The target was a TubC N-terminal docking domain-containing protein from a Peptococcaceae bacterium, with this sequence: MLAHELLNRLKKAGCEVRVDGETIKVRGGALTDDLRQAIRQNKPHLLAYLQEQAINTLLIKTHNRIKPCQFTKEPLTWAVEHDRRDISYALFEAEVNFSGAVLGKRIDEASHWADRLAAAWERLYASSRAVS

The starting binder was a nanobody, numbered here sequentially along its chain: EVQLVESGGGLVQPGGSLRLSCAASGRTSSLTSAGWFRQAPGQEREFVALIIFEGGRTDYSDSAKGRFTISRDNAKNTVYLQMNSLKPEDTGVYFCAAADFGELPNGYWGQGTQVTVSS

Structure prediction before any mutation:
């Protein structure tokens, strides 16, 4: 059974489905014994599919949050020139850690660093507006 | 797409010096900055230094300022961390990192190199 087909069956049964590390969490709905068995039999493929979907969703949300704040292609330059280590460190650390978590499919960690990265861009943007 | 390889770690006595290297290979032309982080056993990884390729501007953590120097050679593919006046507190795995602040997340870690400062 293809992973997206199983997920569609779960959603049609009214279940909420998410990934938590290496665990698939299913809540609500009419979770029948047949559906439980299908999850057990297809767990590796369903897990990989859910992880990929969660990462793609997170990438889109993060891009949309950051895009309005991207007044420069060199955000570290502005922060260093204005002696804002709180911003330059936050930007650099969050960029590298977010990328690492995305590549490693570590969704909770990626979500944490996505928020930190977006917040650092928002602080940079707000700070640049206050000076001008 | 990009691989970062650290070298130059080792065992050194307190007060000694080490020079770490971070060689980048692959599609490196989009990278705009690099830095060093370190992690001691049981501790969170911490920022040490960064360099912005355009203009060569640098920034340092409080613990590194005055003792460590980040630099980049003119060949554009290697970043260094010169570490002087080393203390036992500097012991840890040192990771090179590099980033491109484009539309997609584009940052890379090296594998790390061990630095041990002990008498």

The site was mostly helical. At its centre, the target's Phe92 was surrounded by nanobody side chains, including Ser33, Phe37, Leu50 and Phe101. On one side, CDR2 paired with the target's charged Glu81 and Arg85. On the other, the CDR3 backbone hydrogen-bonded to the target's Glu95 and Ser99.

Every structure and outcome here was computed, and none was measured. Each variant was compared with the baseline, meaning the best design so far.

## Variant 1

Predicted binding under p.Ser33Glu, p.Gly35Pro and p.Arg57Lys was severely impaired. The complex could no longer be placed reliably. Ser33 had rested on the target's Phe92, with Gly35 nearby, while Arg57 had formed a salt bridge to the target's Glu81. A charge against that aromatic ring, or a proline within a strand, could have been responsible.

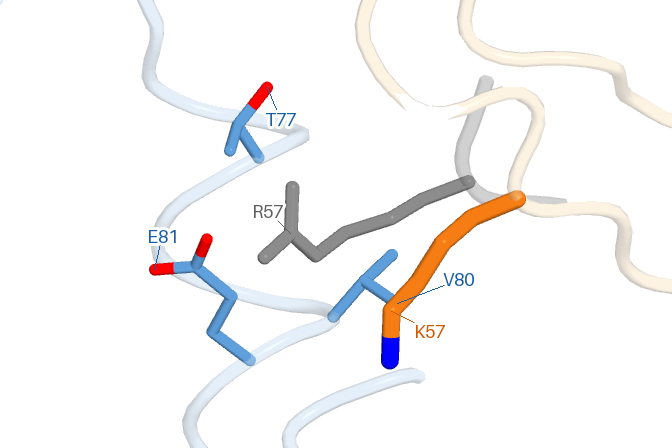
The p.Arg57Lys change near the target's Thr77, Val80 and Glu81, with the old side chain gray, the new one orange and target residues blue. Throughout, dashed lines are the polar contacts of just the one model drawn; the text counts only contacts that most of the models share.

## Variant 2

The binder was changed by p.Arg57Gln, p.Asp100Asn and p.Pro105Glu. What followed for modelled binding was impairment. Neutral Gln57 lost the salt bridge and only grazed the target's Val80 and Glu81. Glu105 gave up the target's Phe98 and put a charge against its Leu59 and Val102, probably a poor match. Position 100 remained peripheral.

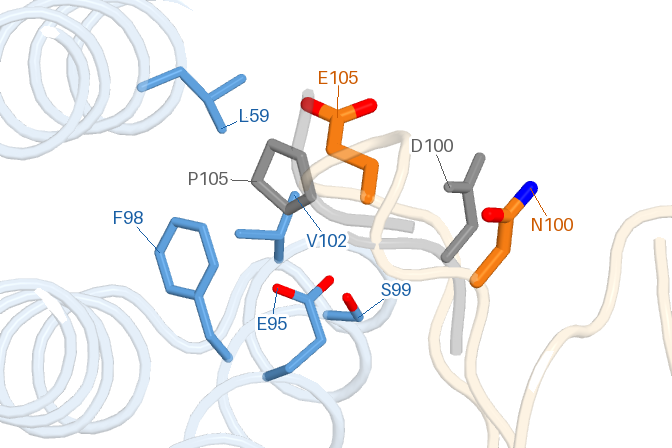
The p.Pro105Glu and p.Asp100Asn changes, with the target's Leu59, Glu95 and Phe98.

## Variant 3

The outcome of p.Gly35Arg and p.Asp100Asn was a large predicted loss of binding. No dependable pose emerged. Since Asn100 had just been accommodated in a complex, suspicion fell on Arg35, a long, charged side chain where glycine had sat close to the target's Phe92.

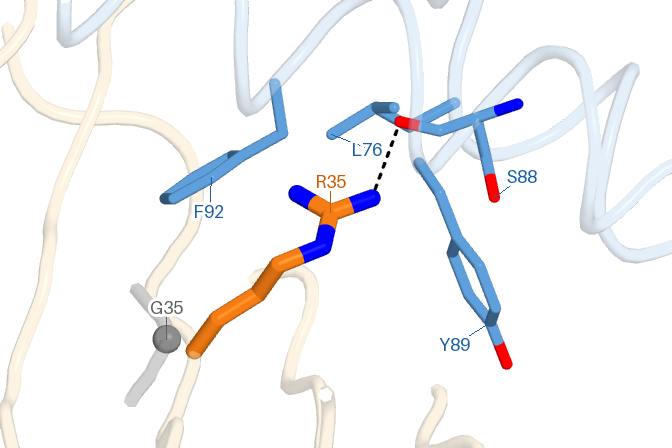
The p.Gly35Arg change, with the target's Ser88, Tyr89 and Phe92.

## Variant 4

In silico, p.Phe101His and p.Pro105Glu sharply lowered affinity. The arrangement became uncertain. Phe101 had filled a largely hydrophobic pocket formed by the target's Pro75, Leu76, Leu91, Phe92, Glu95 and Trp121. Polar histidine probably suited it poorly, adding to any cost of Glu105.

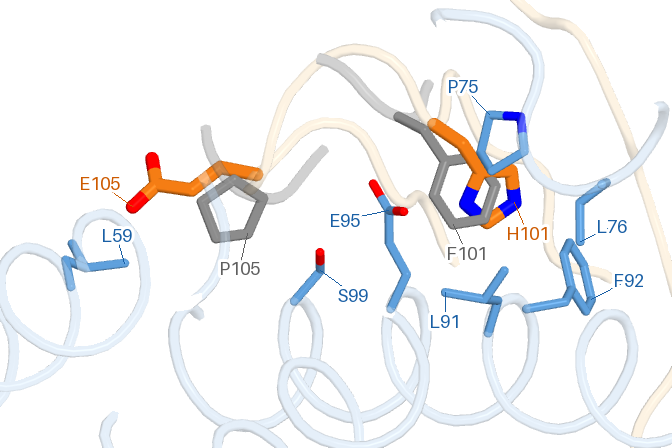
The p.Phe101His and p.Pro105Glu changes, with the target's Leu59, Leu76, Leu91 and Phe92.

## Variant 5

Computed binding under p.Asp59Ser, p.Ala97Pro, p.Glu103Tyr and p.Asn106Tyr was badly impaired. Asp59 had bonded to the target's Arg85 and Ser88, Ala97 had lain against its Phe92 and Val96, and the other two had made backbone hydrogen bonds. With no credible pose left, the damage could not be traced to one change.

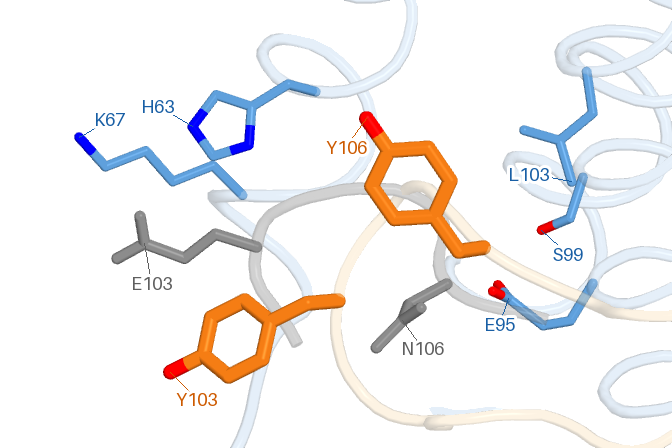
The p.Asn106Tyr and p.Glu103Tyr changes, with the target's His63, Glu95 and Ser99.

## Variant 6

Next came p.Ala97Asn and p.Phe101Tyr. What followed for predicted binding was severe impairment. Again the nanobody found no settled position. Both changes brought polar groups to hydrophobic contacts, an amide beside the target's Val96 and a hydroxyl in the Leu91 pocket, and either might have lacked a bonding partner.

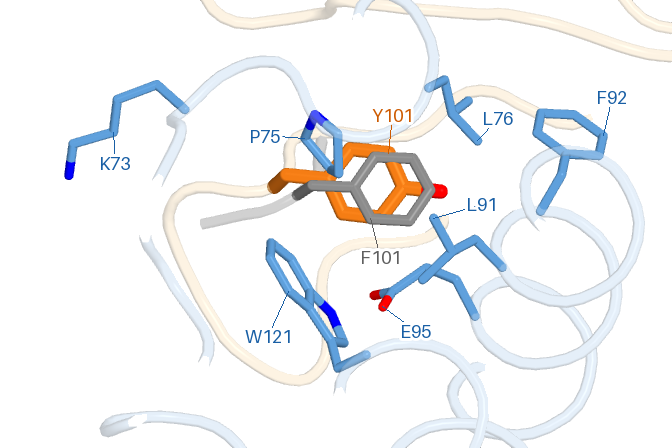
The p.Phe101Tyr change, with the target's Pro75, Leu91 and Trp121.

## Variant 7

The outcome of p.Gly102Asn and p.Pro105Ala was a predicted gain in binding. Proline had touched the target's Leu59 and Phe98. Alanine kept Phe98 and added backbone hydrogen bonds to the target's Glu95 and Ser99, plausibly helped by the backbone NH that proline lacks. The binder's Leu104 also settled against the target's Thr62 and His63, while Asn102 only brushed its Lys73. This became the baseline.

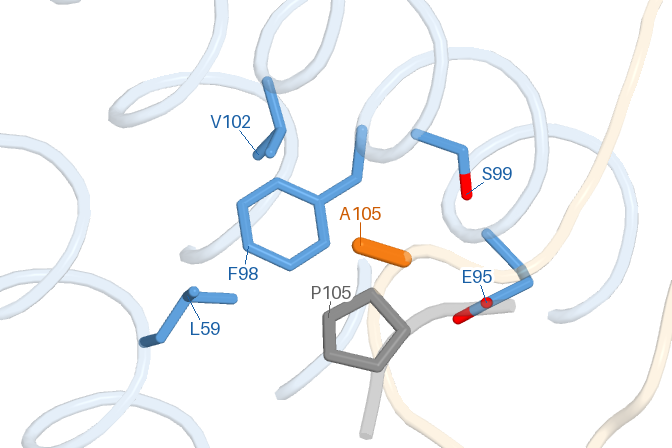
The p.Pro105Ala change, with the target's Glu95, Phe98 and Ser99.

## Variant 8

In silico, p.Asp100Glu, p.Ala105Val and p.Asn106Ser raised affinity. Val105 lost alanine's hydrogen bonds but extended its packing to the target's Leu103. Ser106 kept the backbone bonds to Glu95 and Ser99, and Glu100 stayed marginal. The binder's Phe37 and Trp109 gained contacts with the target's Val96, suggesting a shift in seating. All three changes were carried forward.

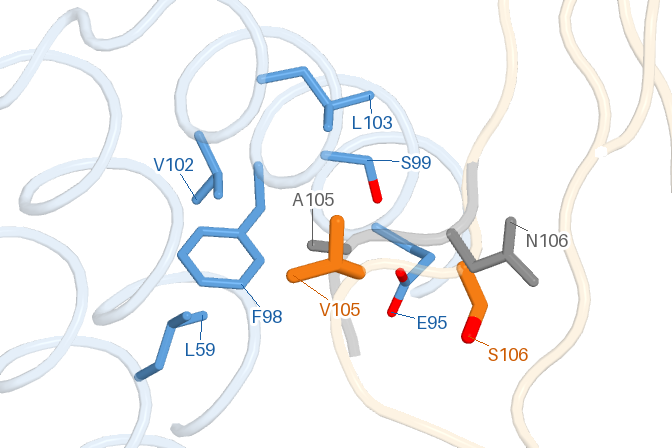
The p.Ala105Val and p.Asn106Ser changes, with the target's Phe98, Ser99 and Leu103.

## Variant 9

Modelled binding under p.Thr32Lys, p.Glu100Arg and p.Gly107Asn was greatly impaired. No trustworthy complex formed. The first two positions had hardly touched the target, but Gly107 had bonded through its backbone to the target's Glu95 and Ser99. That close approach may have left no room for a side chain.

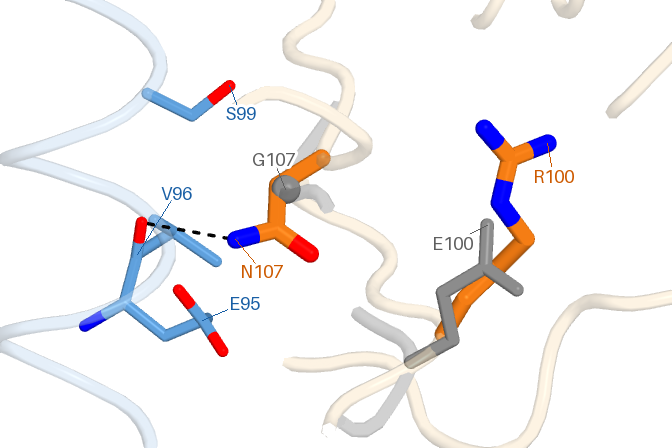
The p.Gly107Asn and p.Glu100Arg changes, with the target's Glu95, Val96 and Ser99.

## Variant 10

The binder received p.Ala97Pro, p.Leu104Pro, p.Ser106Thr and p.Gly107Tyr. What followed for computed binding was heavy impairment. The pose could not be resolved. Leu104 had covered the target's Leu59, Thr62, His63 and Phe98. Two prolines and a bulky replacement for glycine probably disturbed both that packing and the neighbouring backbone bonds.

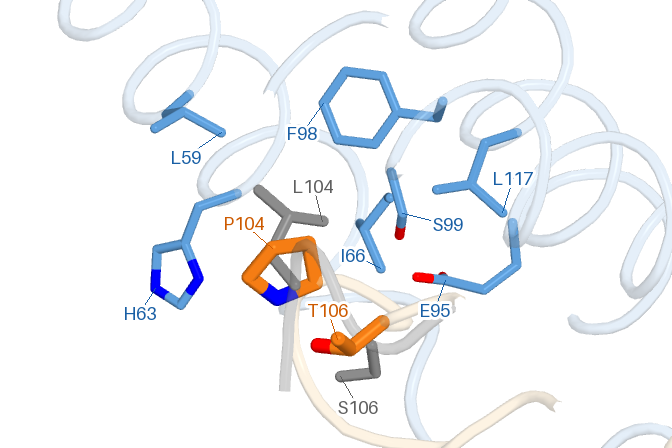
The p.Leu104Pro and p.Ser106Thr changes laid onto the baseline's pose, with the target's Leu59, His63, Glu95 and Ser99.

## Variant 11

The outcome of p.Ala34Ser, p.Arg57Lys, p.Asp59Tyr and p.Phe101Leu was no real change in predicted binding. Leu101 still occupied the pocket, exchanging the target's Pro75 for Phe92, so an aromatic ring seemed unnecessary. Tyr59 lay against the target's Arg85 and Tyr89, where aspartate had made little contact in this baseline. Lys57 kept Val80 but approached the similarly charged Arg85, and position 34 stayed marginal. The baseline stood.

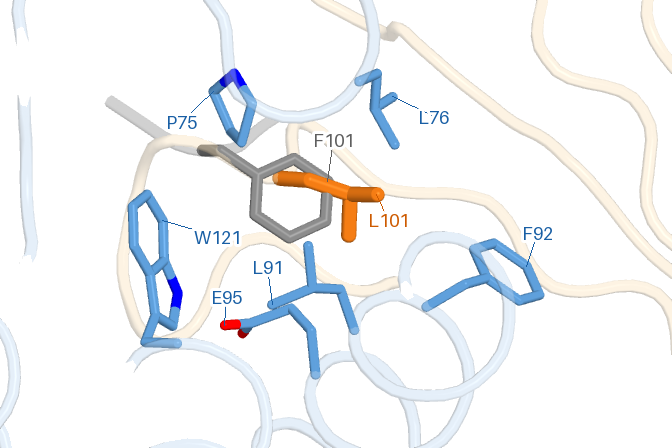
The p.Phe101Leu change, with the target's Leu76, Leu91 and Phe92.

## Variant 12

In silico, p.Ser33Ala, p.Ile52Val, p.Phe101Met and p.Val105Ala increased affinity. Met101 kept the baseline's pocket contacts and added the target's Phe92, perhaps because a flexible hydrophobic chain fitted more easily. Ala33 and Val52 held their contacts with Phe92 and Leu76, respectively. Ala105 packed less widely but regained a backbone bond to Glu95, and the binder's Asn102 now hydrogen-bonded to the target's Gln70. The four changes entered the baseline together.

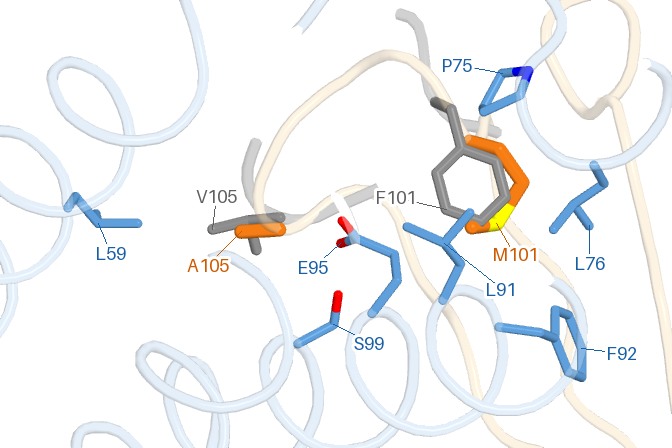
The p.Phe101Met and p.Val105Ala changes, with the target's Leu76, Leu91, Phe92 and Glu95.

## Variant 13

Predicted binding under p.Ala33Leu, p.Glu54Tyr and p.Ala105Val was strongly impaired. Leu33 reached the target's Leu76 as well as Phe92, while the binder's Met101 lost Phe92 and Asn102 lost a bond to Gln70. Tyr54 removed a like-charge pairing with the target's Glu74 but made little contact. Val105 shifted away from Phe98, though valine had featured in an earlier gain. Crowding at position 33 was therefore a plausible cause.

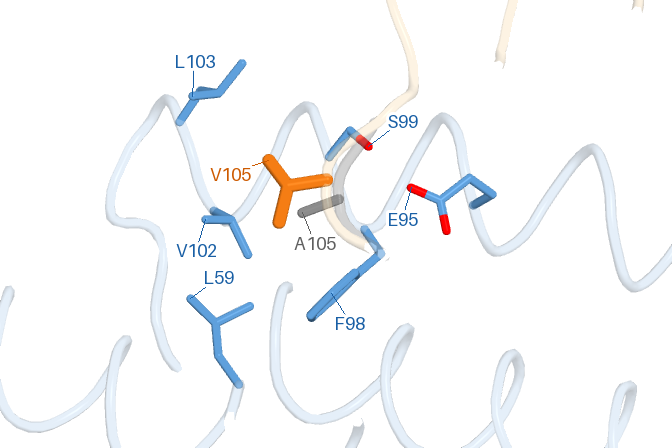
The p.Ala105Val change, with the target's Phe98, Val102 and Leu103.

## Variant 14

The binder was altered by p.Leu50Val, p.Arg57Asn, p.Ala98Tyr and p.Gly107Gln. What followed for modelled binding was marked impairment. No reliable placement survived. The changes shortened a side chain touching the target's Phe92, removed the charge that paired with its Glu81, and added bulk near its Val96 and Ser99. Any could have contributed.

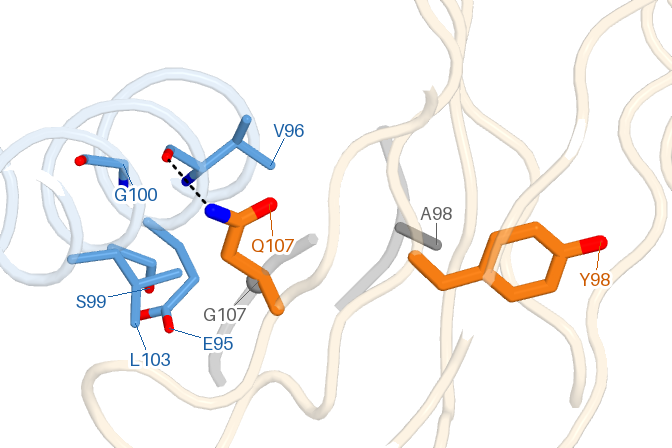
The p.Gly107Gln and p.Ala98Tyr changes, with the target's Glu95, Val96 and Ser99.

## Variant 15

The outcome of p.Glu103Gln and p.Gly107Gln was a steep loss of predicted binding. The pose was again indeterminate. The binder's Glu103 had only skimmed the target's Glu95, and its replacement was conservative. That pointed to the loss of Gly107, whose backbone had bonded to the target's Ser99.

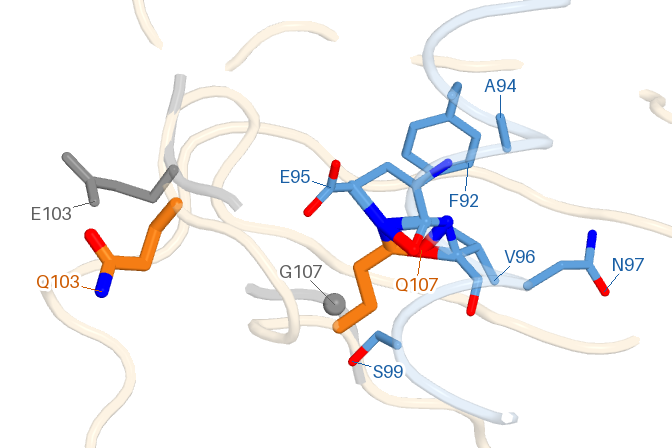
The p.Gly107Gln and p.Glu103Gln changes, with the target's Glu95, Val96 and Ser99.

## Variant 16

In silico, p.Ala33Phe, p.Thr58Ser, p.Asp59Glu and p.Ala105Ser greatly lowered affinity. Glu59 kept the salt bridge to the target's Arg85 but lost the bond to Ser88. Ser105 retained alanine's contacts, and Ser58 was peripheral. As with leucine, Phe33 reached the target's Leu76 while Met101 lost Phe92, again suggesting crowding. The binder's Asn102 also lost its bonds to Gln70.

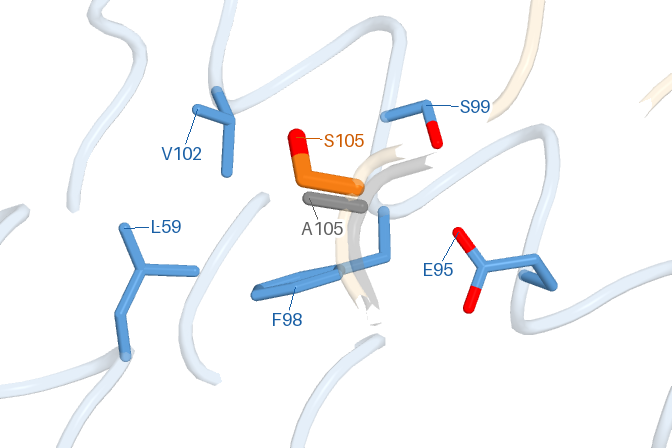
The p.Ala105Ser change, with the target's Glu95, Phe98 and Ser99.

## What the predictions favored

Variant 12 was the best overall, with a confidently modelled interface and far better predicted binding than the start. It carried p.Ser33Ala, p.Ile52Val, p.Asp100Glu, p.Phe101Met, p.Gly102Asn, p.Pro105Ala and p.Asn106Ser.

Its sequence was: EVQLVESGGGLVQPGGSLRLSCAASGRTSSLTAAGWFRQAPGQEREFVALIVFEGGRTDYSDSAKGRFTISRDNAKNTVYLQMNSLKPEDTGVYFCAAAEMNELASGYWGQGTQVTVSS

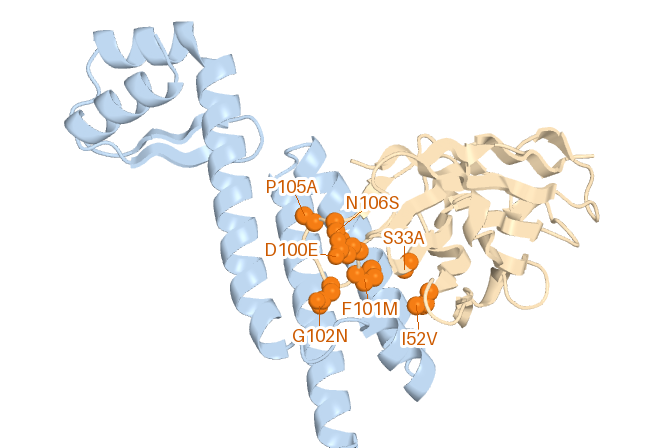
The final complex, with the target pale blue, the binder pale orange and side chains that differ from the start as orange spheres.

Because changes always came in groups, the preferences at single positions remained inferences. Around the target's Phe92 and Val96, the predictions favored hydrophobic packing from the binder's Phe37, Leu50 and Trp109, with small residues at 33, 35 and 97. The pocket beside the target's Leu91 suited a nonpolar residue at binder position 101: methionine, leucine or phenylalanine.

Along the target's Glu95, Phe98 and Ser99, they favored a closely fitting CDR3, with Leu104, alanine or valine at 105, Ser106 and Gly107, held partly by backbone hydrogen bonds. At the edges, the best design paired Asn102 with the target's Gln70, Arg57 with its Glu81 and Asp59 with its Arg85, although lysine at 57 and tyrosine at 59 were tolerated together.

The predictions argued against bulk or charge at binder position 33, polar rings at 101, glutamate at 105, and replacing Gly35, Ala97 or Gly107.